# An antibody Fv against a bacterial nucleotidyltransferase domain

The binder covers a surface of helices, strands and loops on a bacterial nucleotidyltransferase domain-containing protein. The light chain lies mainly along a helix, while the heavy chain reaches across the strands toward the target's C-terminal end.

Target sequence: MDQAAAINLARQYKSCVQRLIEDAELIMFGSFAKGSFTDDSDIDIAIIVAEMQGDYFDIVPKLWELRGEIDSRIEPVMIEKNFDPSGFLAEVERTGIRI

Starting Fv: VH: QVQLQQSGPELVKPGASVKISCKASGYTFASYAMNWVKQRPGQGLEWIGRIDGDEDNINYSEKFKGKATLTADKSSSTAYMHLSSLTSVDSAVYFCARDRLGYNNKEAISYWGQGTSVTVSS VL: DILLTQSPAILSVSPGERVSLSCRASQSVSIFLHWYQQRTNGSPRPLIKYSKFLSSGIPSRFSGSGSGTDFTLNINSVESEDIADYFCQQSYSSPYTFGAGTKLELK

Predicted starting complex, target first:
Amino acid sequence: MDQAAAINLARQYKSCVQRLIEDAELIMFGSFAKGSFTDDSDIDIAIIVAEMQGDYFDIVPKLWELRGEIDSRIEPVMIEKNFDPSGFLAEVERTGIRI
Amino acid sequence: QVQLQQSGPELVKPGASVKISCKASGYTFASYAMNWVKQRPGQGLEWIGRIDGDEDNINYSEKFKGKATLTADKSSSTAYMHLSSLTSVDSAVYFCARDRLGYNNKEAISYWGQGTSVTVSS
Amino acid sequence: DILLTQSPAILSVSPGERVSLSCRASQSVSIFLHWYQQRTNGSPRPLIKYSKFLSSGIPSRFSGSGSGTDFTLNINSVESEDIADYFCQQSYSSPYTFGAGTKLELK
Repeated sequence: MDQAAAINLARQYKSCVQRLIEDAELIMFGSFAKGSFTDDSDIDIAIIVAEMQGDYFDIVPKLWELRGEIDSRIEPVMIEKNFDPSGFLAEVERTGIRI
Repeated sequence: QVQLQQSGPELVKPGASVKISCKASGYTFASYAMNWVKQRPGQGLEWIGRIDGDEDNINYSEKFKGKATLTADKSSSTAYMHLSSLTSVDSAVYFCARDRLGYNNKEAISYWGQGTSVTVSS
Repeated sequence: DILLTQSPAILSVSPGERVSLSCRASQSVSIFLHWYQQRTNGSPRPLIKYSKFLSSGIPSRFSGSGSGTDFTLNINSVESEDIADYFCQQSYSSPYTFGAGTKLELK
């Protein structure tokens, strides 16, 4: 699977996620975004939300369930847009491909 | 490719200290967390602690406070674990293992180093 | 600390058999329970994340289930390459904790 195929899968995943989190922004990052992927690489997807409201333990299982509709290589991670103390979001934005 | 290359085996005397290194490649080191895990034969796996690559957040298991000190060098993409005042119970294989810095830091660990054997003998 | 209790400690099976490995948490960890395979002299290898989601590259004969306190790893038809130690790990609460493992052997 190449980068173009991974981007297409990420776009399909975005459609599913937005049924759950209407305003979610998605960035594909990691090896598929950098072009260093292998046959065993995950499709890393950052799911960026404006504000997290106590539903984390309910939402995360649903995000993982949704990957089953698309591709089991998808690995979602949630990030809060306005709280980036480690710089992880900034790095994802710098190196990733916005979906 | 994400790779975690650990320093070689250590054979030391009781009371000594060791510093284990974990060199990361294939990702932006400062933006991810590094875990350290102890494995003794027949004892399973014990989580020692977790450090962000930029050293902003360091968490230790209570059992390892005073025994382990975690540091990281962003410029060399290397995490370190210093173990002090070694005794026979510190003889183990020690792993570094990376996870993502997502919301609430409850991510699964995906990448593991090859392990570093530490043997404490009198 | 959340205690994870794995059973059985050792499981001997013939190739092609279906096996189930148990992990029980001393308190709820929701779905934040992960499974690892460790072959002799190897590093832990992610098998299943968040109770039931296969890691990339893991054969479909592996599956997981459970939520809260009771979790199961299944291998539908054991192959010789599956000989390893299997560990559960929770990431719900600090400190992260591991089960003591199940050693899978072939007869």

All structures and effects on binding here are computed estimates, untested by experiment. Numbering is sequential along each chain. Each round mutates the reference, the best design so far.

## The helix contacts

Round 1 tries light-chain K52N and F53E; binding drops sharply, per model. In the reference, light-chain Lys52 forms a salt bridge with target Glu65, and light-chain Phe53 rests against target Trp64 and Glu65. The variant cannot be placed reliably, but losing a positive charge and putting an acid beside Glu65 plausibly causes repulsion.

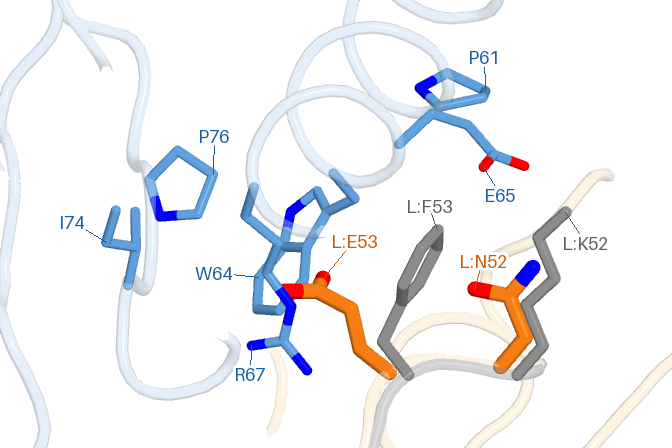
Light-chain K52N and F53E, overlaid on the earlier pose near target Trp64 and Glu65, with old side chains gray, new ones orange and target residues blue. Only one of the repeated predictions is pictured each time, with dashes for its possible hydrogen bonds; the text counts only contacts that most of the models share.

In round 2, scoring heavy-chain S31T with light-chain F32Y suggests much poorer binding. The original serine touches target Phe88 and Glu91, and the phenylalanine meets target Tyr56, Phe57 and Val60. No dependable pose emerges, so contacts cannot explain the loss.

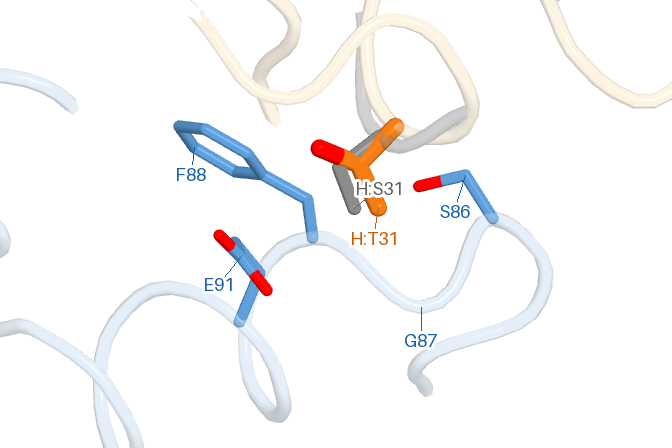
Heavy-chain S31T beside target Phe88 and Glu91.

## Around CDR-H1 and CDR-H3

In round 3, heavy-chain S31I and L101S seem favorable to predicted binding, and the variant becomes the reference. Heavy-chain Ile31 keeps target Phe88 and Glu91 as neighbors, offering more nonpolar surface. Heavy-chain Ser101 touches target Val77 as well as the leucine's partner, Phe88. Nearby, the heavy-chain Gly102 backbone gains a hydrogen bond to target Ser86, and heavy-chain Arg100 switches its salt bridge from target Asp44 to Glu75. Neither mutation can be credited alone.

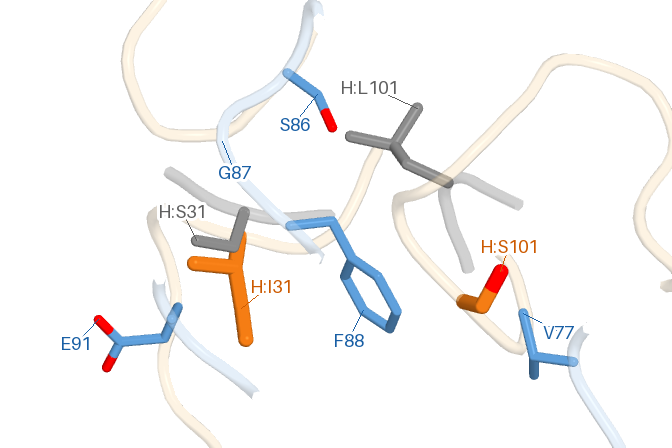
Heavy-chain S31I and L101S with target Val77, Phe88 and Glu91.

Round 4 tries heavy-chain Y32T and light-chain Y92H; modeled binding drops. The threonine loses the tyrosine's contact with target Phe88, while the histidine stays against target Phe57. Lost aromatic packing may be responsible, though the pose also shifts.

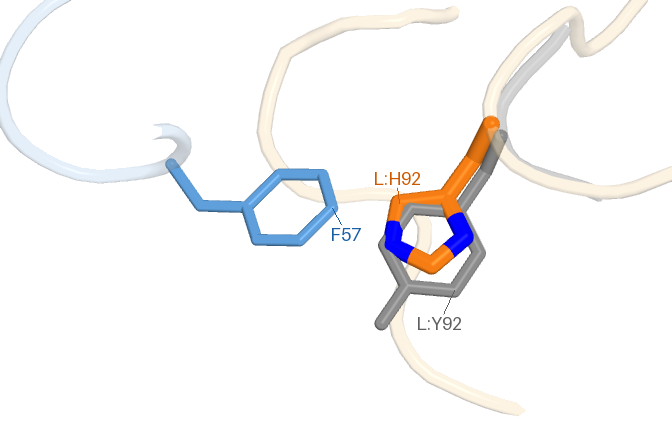
Light-chain Y92H beside target Phe57.

Scoring heavy-chain G102S and N104R in round 5 suggests poorer binding. The arginine trades the asparagine's hydrogen bond to target Tyr56 for simple contact and adds a salt bridge to target Glu80. The serine loses the glycine's backbone bond to target Ser86. The new charge pair apparently cannot offset these losses.

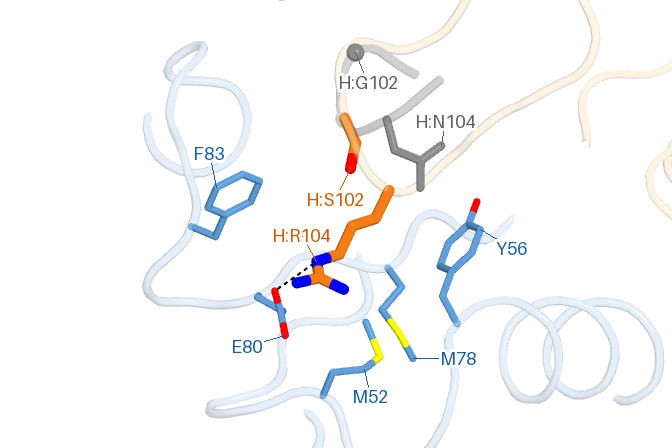
Heavy-chain G102S and N104R near target Tyr56 and Glu80, with the old binder overlaid on the new pose.

## Aromatic positions in CDR-L2 and CDR-H3

In round 6, light-chain F53Y appears favorable to computed binding and is carried forward. Either ring lies against target Trp64 and Arg67, so the contacts do not explain the gain. A hydroxyl may suit the charged surroundings.

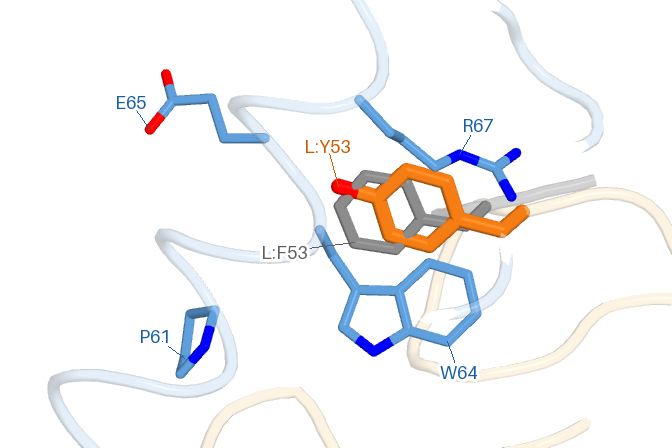
Light-chain F53Y near target Trp64, Glu65 and Arg67.

Round 7 tries heavy-chain Y103R; binding falls steeply, per model. The tyrosine nestles among target Ile79, Phe83 and Phe88 and hydrogen-bonds to the backbone of Glu80 and Phe83. The arginine instead bonds to the target Ser86 backbone, and heavy-chain Gly102 loses its bond to that residue. A flexible cation probably fits this hydrophobic patch badly.

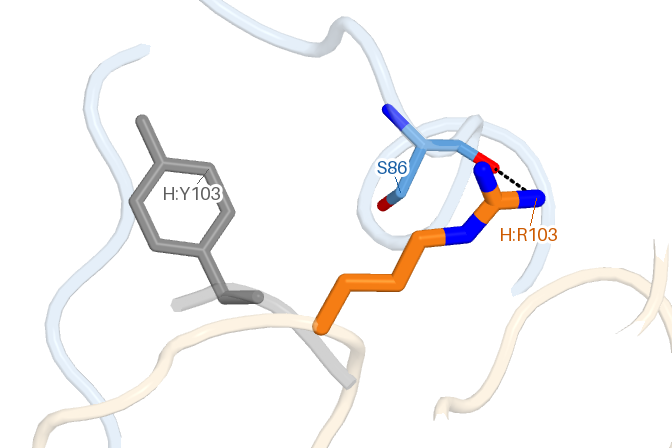
Heavy-chain Y103R near target Ser86, with the old binder overlaid on the new pose.

## CDR-H3 and the other loops

In round 8, scoring heavy-chain R100K with light-chain S30K and I31S suggests better binding, and all three enter the reference. Heavy-chain Arg100 pairs with target Glu75 and bonds to the Pro76 backbone, whereas its lysine replacement bridges target Asp42, Asp44 and Glu75. Light-chain Lys30 exchanges the serine's hydrogen bond to the target Phe57 backbone for salt bridges with target Asp55 and Asp58. Light-chain position 31 still touches target Pro61. Better charge matching is the likely reason, though no mutation is isolated.

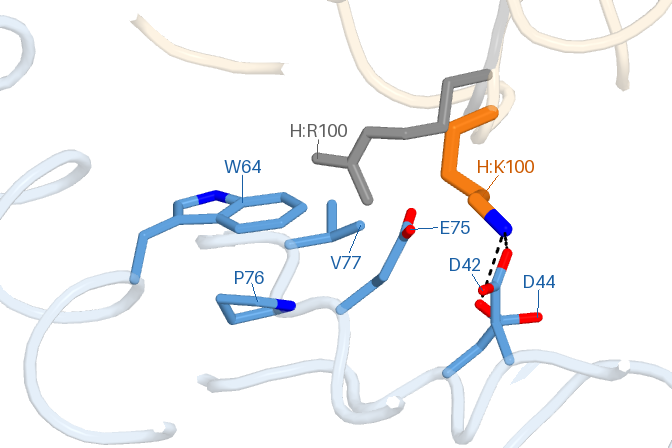
Heavy-chain R100K among target Asp42, Asp44 and Glu75.

In round 9, heavy-chain S101G seems unfavorable to predicted binding. Glycine only grazes target Val77 and Phe88, where serine sits snugly, and the loop's hydrogen bonds to target Ser86 and Tyr56 disappear. The small side chain may help hold the loop in shape.

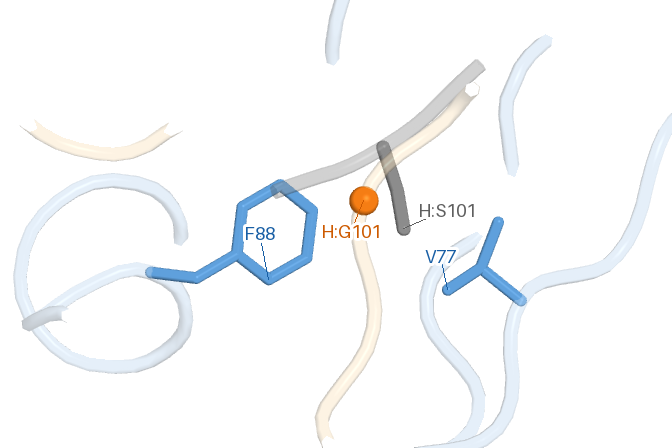
Heavy-chain S101G beside target Val77 and Phe88.

Round 10 tries heavy-chain I31Y and Y103F with light-chain L54A; modeled binding holds about steady, and the reference stays. Heavy-chain Tyr31 keeps target Glu91 but swaps Phe88 for Gly87. Heavy-chain Phe103 loses the tyrosine's packing and hydrogen bonds, merely brushing target Pro85 and Ser86. Light-chain Ala54 retains the bond to target Arg67, made through its own backbone. The contacts do not explain why the losses cost so little.

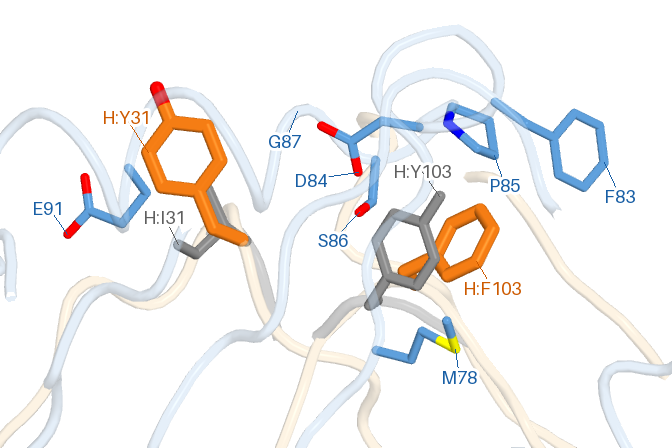
Heavy-chain I31Y and Y103F near target Phe83, Pro85, Gly87 and Glu91.

## Along CDR-L2

Scoring light-chain Y50F, L54H and S56L in round 11 suggests roughly unchanged binding, and none is kept. The phenylalanine still covers target Val60 and Trp64, and the histidine preserves the backbone bond to target Arg67. The leucine gives up a hydrogen bond to target Asp42 for contact with Asp40, Ser41 and Arg73, perhaps an even trade.

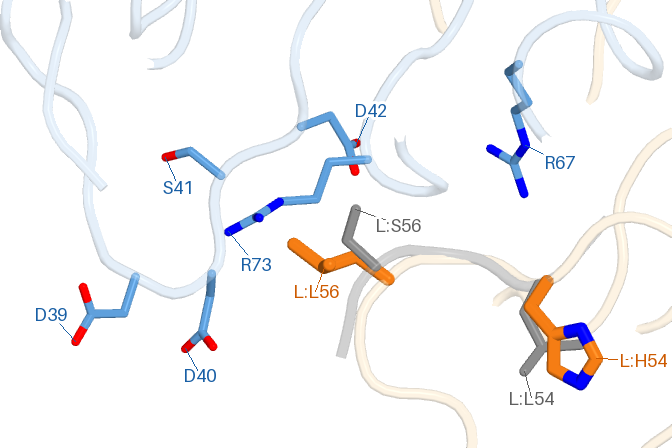
Light-chain L54H and S56L near target Asp40, Asp42, Arg67 and Arg73.

In round 12, heavy-chain T28Y and light-chain Y53W appear unfavorable to computed binding. Both larger residues keep their neighbors but lose a hydrogen bond, the first to target Glu91 and the second to target Glu65. Bulk seems a poor substitute for a well-placed hydroxyl, though either site could be responsible.

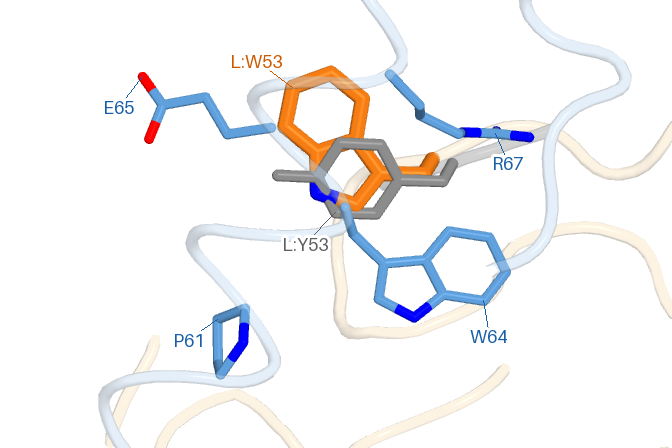
Light-chain Y53W beside target Trp64 and Glu65.

Round 13 tries light-chain Y53L; predicted binding drops sharply. Leucine still touches target Trp64 and Glu65 but offers neither a ring nor the hydrogen bond to Glu65. Light-chain Lys52 regains its salt bridge to that glutamate, apparently without making up the difference.

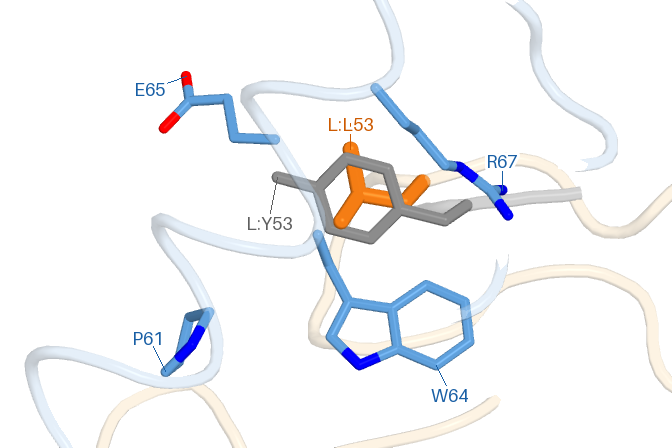
Light-chain Y53L beside target Trp64 and Glu65.

Scoring light-chain K52A in round 14 suggests essentially unchanged binding, so the reference stands. Neither the lysine in this reference nor the alanine holds a lasting contact with the target, which probably explains the tolerance.

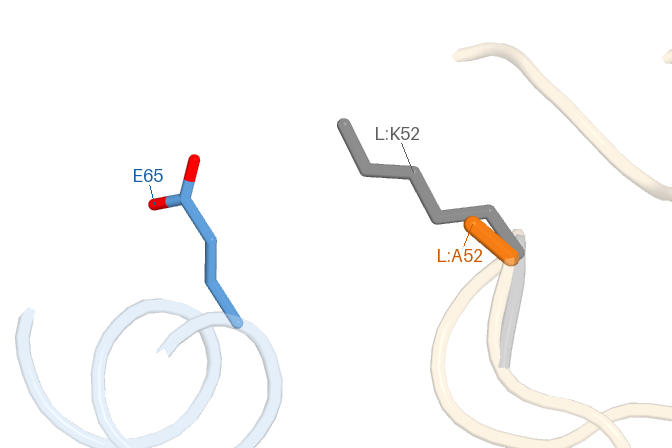
Light-chain K52A near target Glu65.

## CDR-H3 and CDR-L1

In round 15, heavy-chain G102M seems unfavorable to modeled binding. Methionine skims target Ser86 and Phe88 and loses the backbone bond to Ser86, as serine does in round 5. That bond may depend on a conformation that glycine adopts most easily.

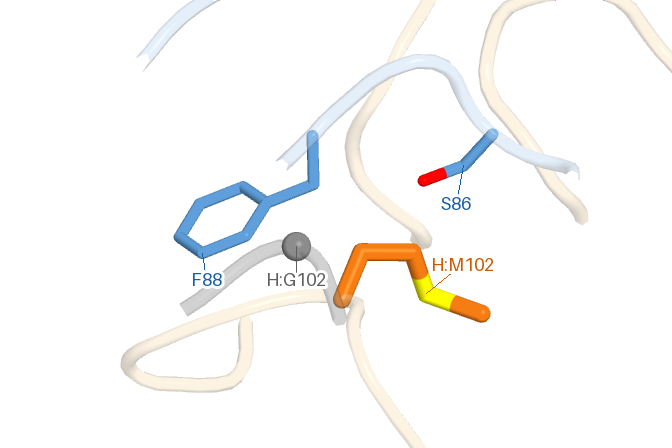
Heavy-chain G102M near target Ser86 and Phe88.

Round 16 tries heavy-chain K100R and S101G with light-chain K30S; binding falls far below the reference, per model. The arginine keeps salt bridges to target Asp44 and Glu75 but not Asp42, and the serine forfeits those to target Asp55 and Asp58. The glycine again loosens contact with target Val77 and Phe88. The drop exceeds that of S101G alone, suggesting that at least one lysine matters.

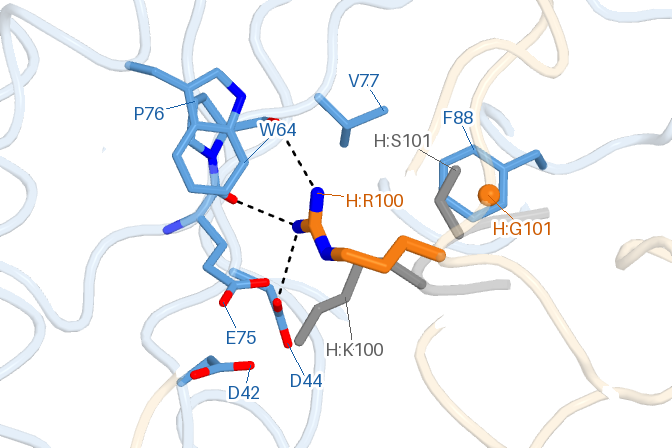
Heavy-chain K100R and S101G near target Asp42, Asp44, Glu75 and Val77.

In round 17, scoring heavy-chain Y103F with light-chain F32Y suggests much poorer binding. Heavy-chain Phe103 stays among target Ile79, Phe83 and Phe88 without the hydroxyl's bonds. Light-chain Tyr32 bonds to the backbone of target Tyr56 and Phe57 but loses packing against Tyr56 and Val60. F32Y also features in round 2's large loss, whereas Y103F is tolerated in round 10, so F32Y is the likelier cause, though never tested alone.

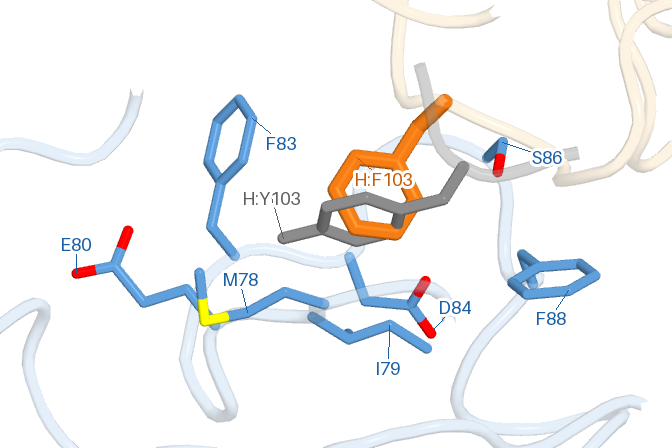
Heavy-chain Y103F among target Ile79, Phe83 and Phe88.

## The whole interface

The best design is the round 8 variant, predicted to bind far better than the start, with a confidently modeled interface. It carries heavy-chain S31I, R100K and L101S and light-chain S30K, I31S and F53Y.

Final Fv: VH: QVQLQQSGPELVKPGASVKISCKASGYTFAIYAMNWVKQRPGQGLEWIGRIDGDEDNINYSEKFKGKATLTADKSSSTAYMHLSSLTSVDSAVYFCARDKSGYNNKEAISYWGQGTSVTVSS VL: DILLTQSPAILSVSPGERVSLSCRASQSVKSFLHWYQQRTNGSPRPLIKYSKYLSSGIPSRFSGSGSGTDFTLNINSVESEDIADYFCQQSYSSPYTFGAGTKLELK

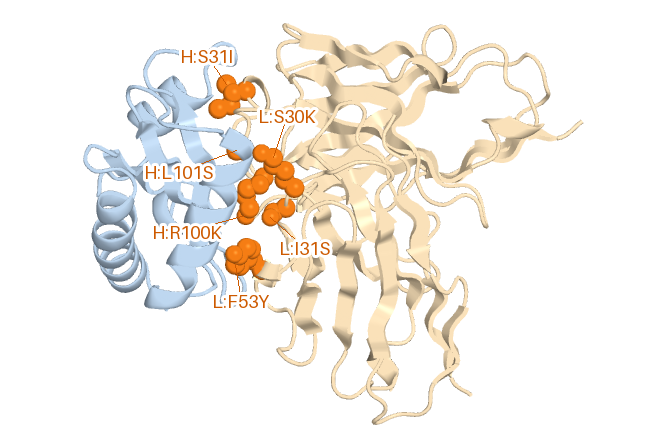
The final complex, with the target pale blue, the binder pale orange and side chains that differ from the start as orange spheres.

The predictions favor lysines facing the target's acidic clusters: heavy-chain 100 at Asp42, Asp44 and Glu75, and light-chain 30 at Asp55 and Asp58. Around target Phe88, they favor heavy-chain Ile31 and Tyr32, with a small Ser101, a flexible Gly102 and an aromatic Tyr103. Along the helix, they prefer light-chain Phe32 against target Tyr56 and Val60, and light-chain Tyr53, whose ring and hydroxyl suit target Trp64 and Glu65. Light-chain positions 50, 52, 54 and 56 appear more tolerant.

The models disfavor arginine at heavy-chain 103, glycine at heavy-chain 101, added side chains at heavy-chain 102, nonaromatic residues at light-chain 53 and, less certainly, tyrosine at light-chain 32.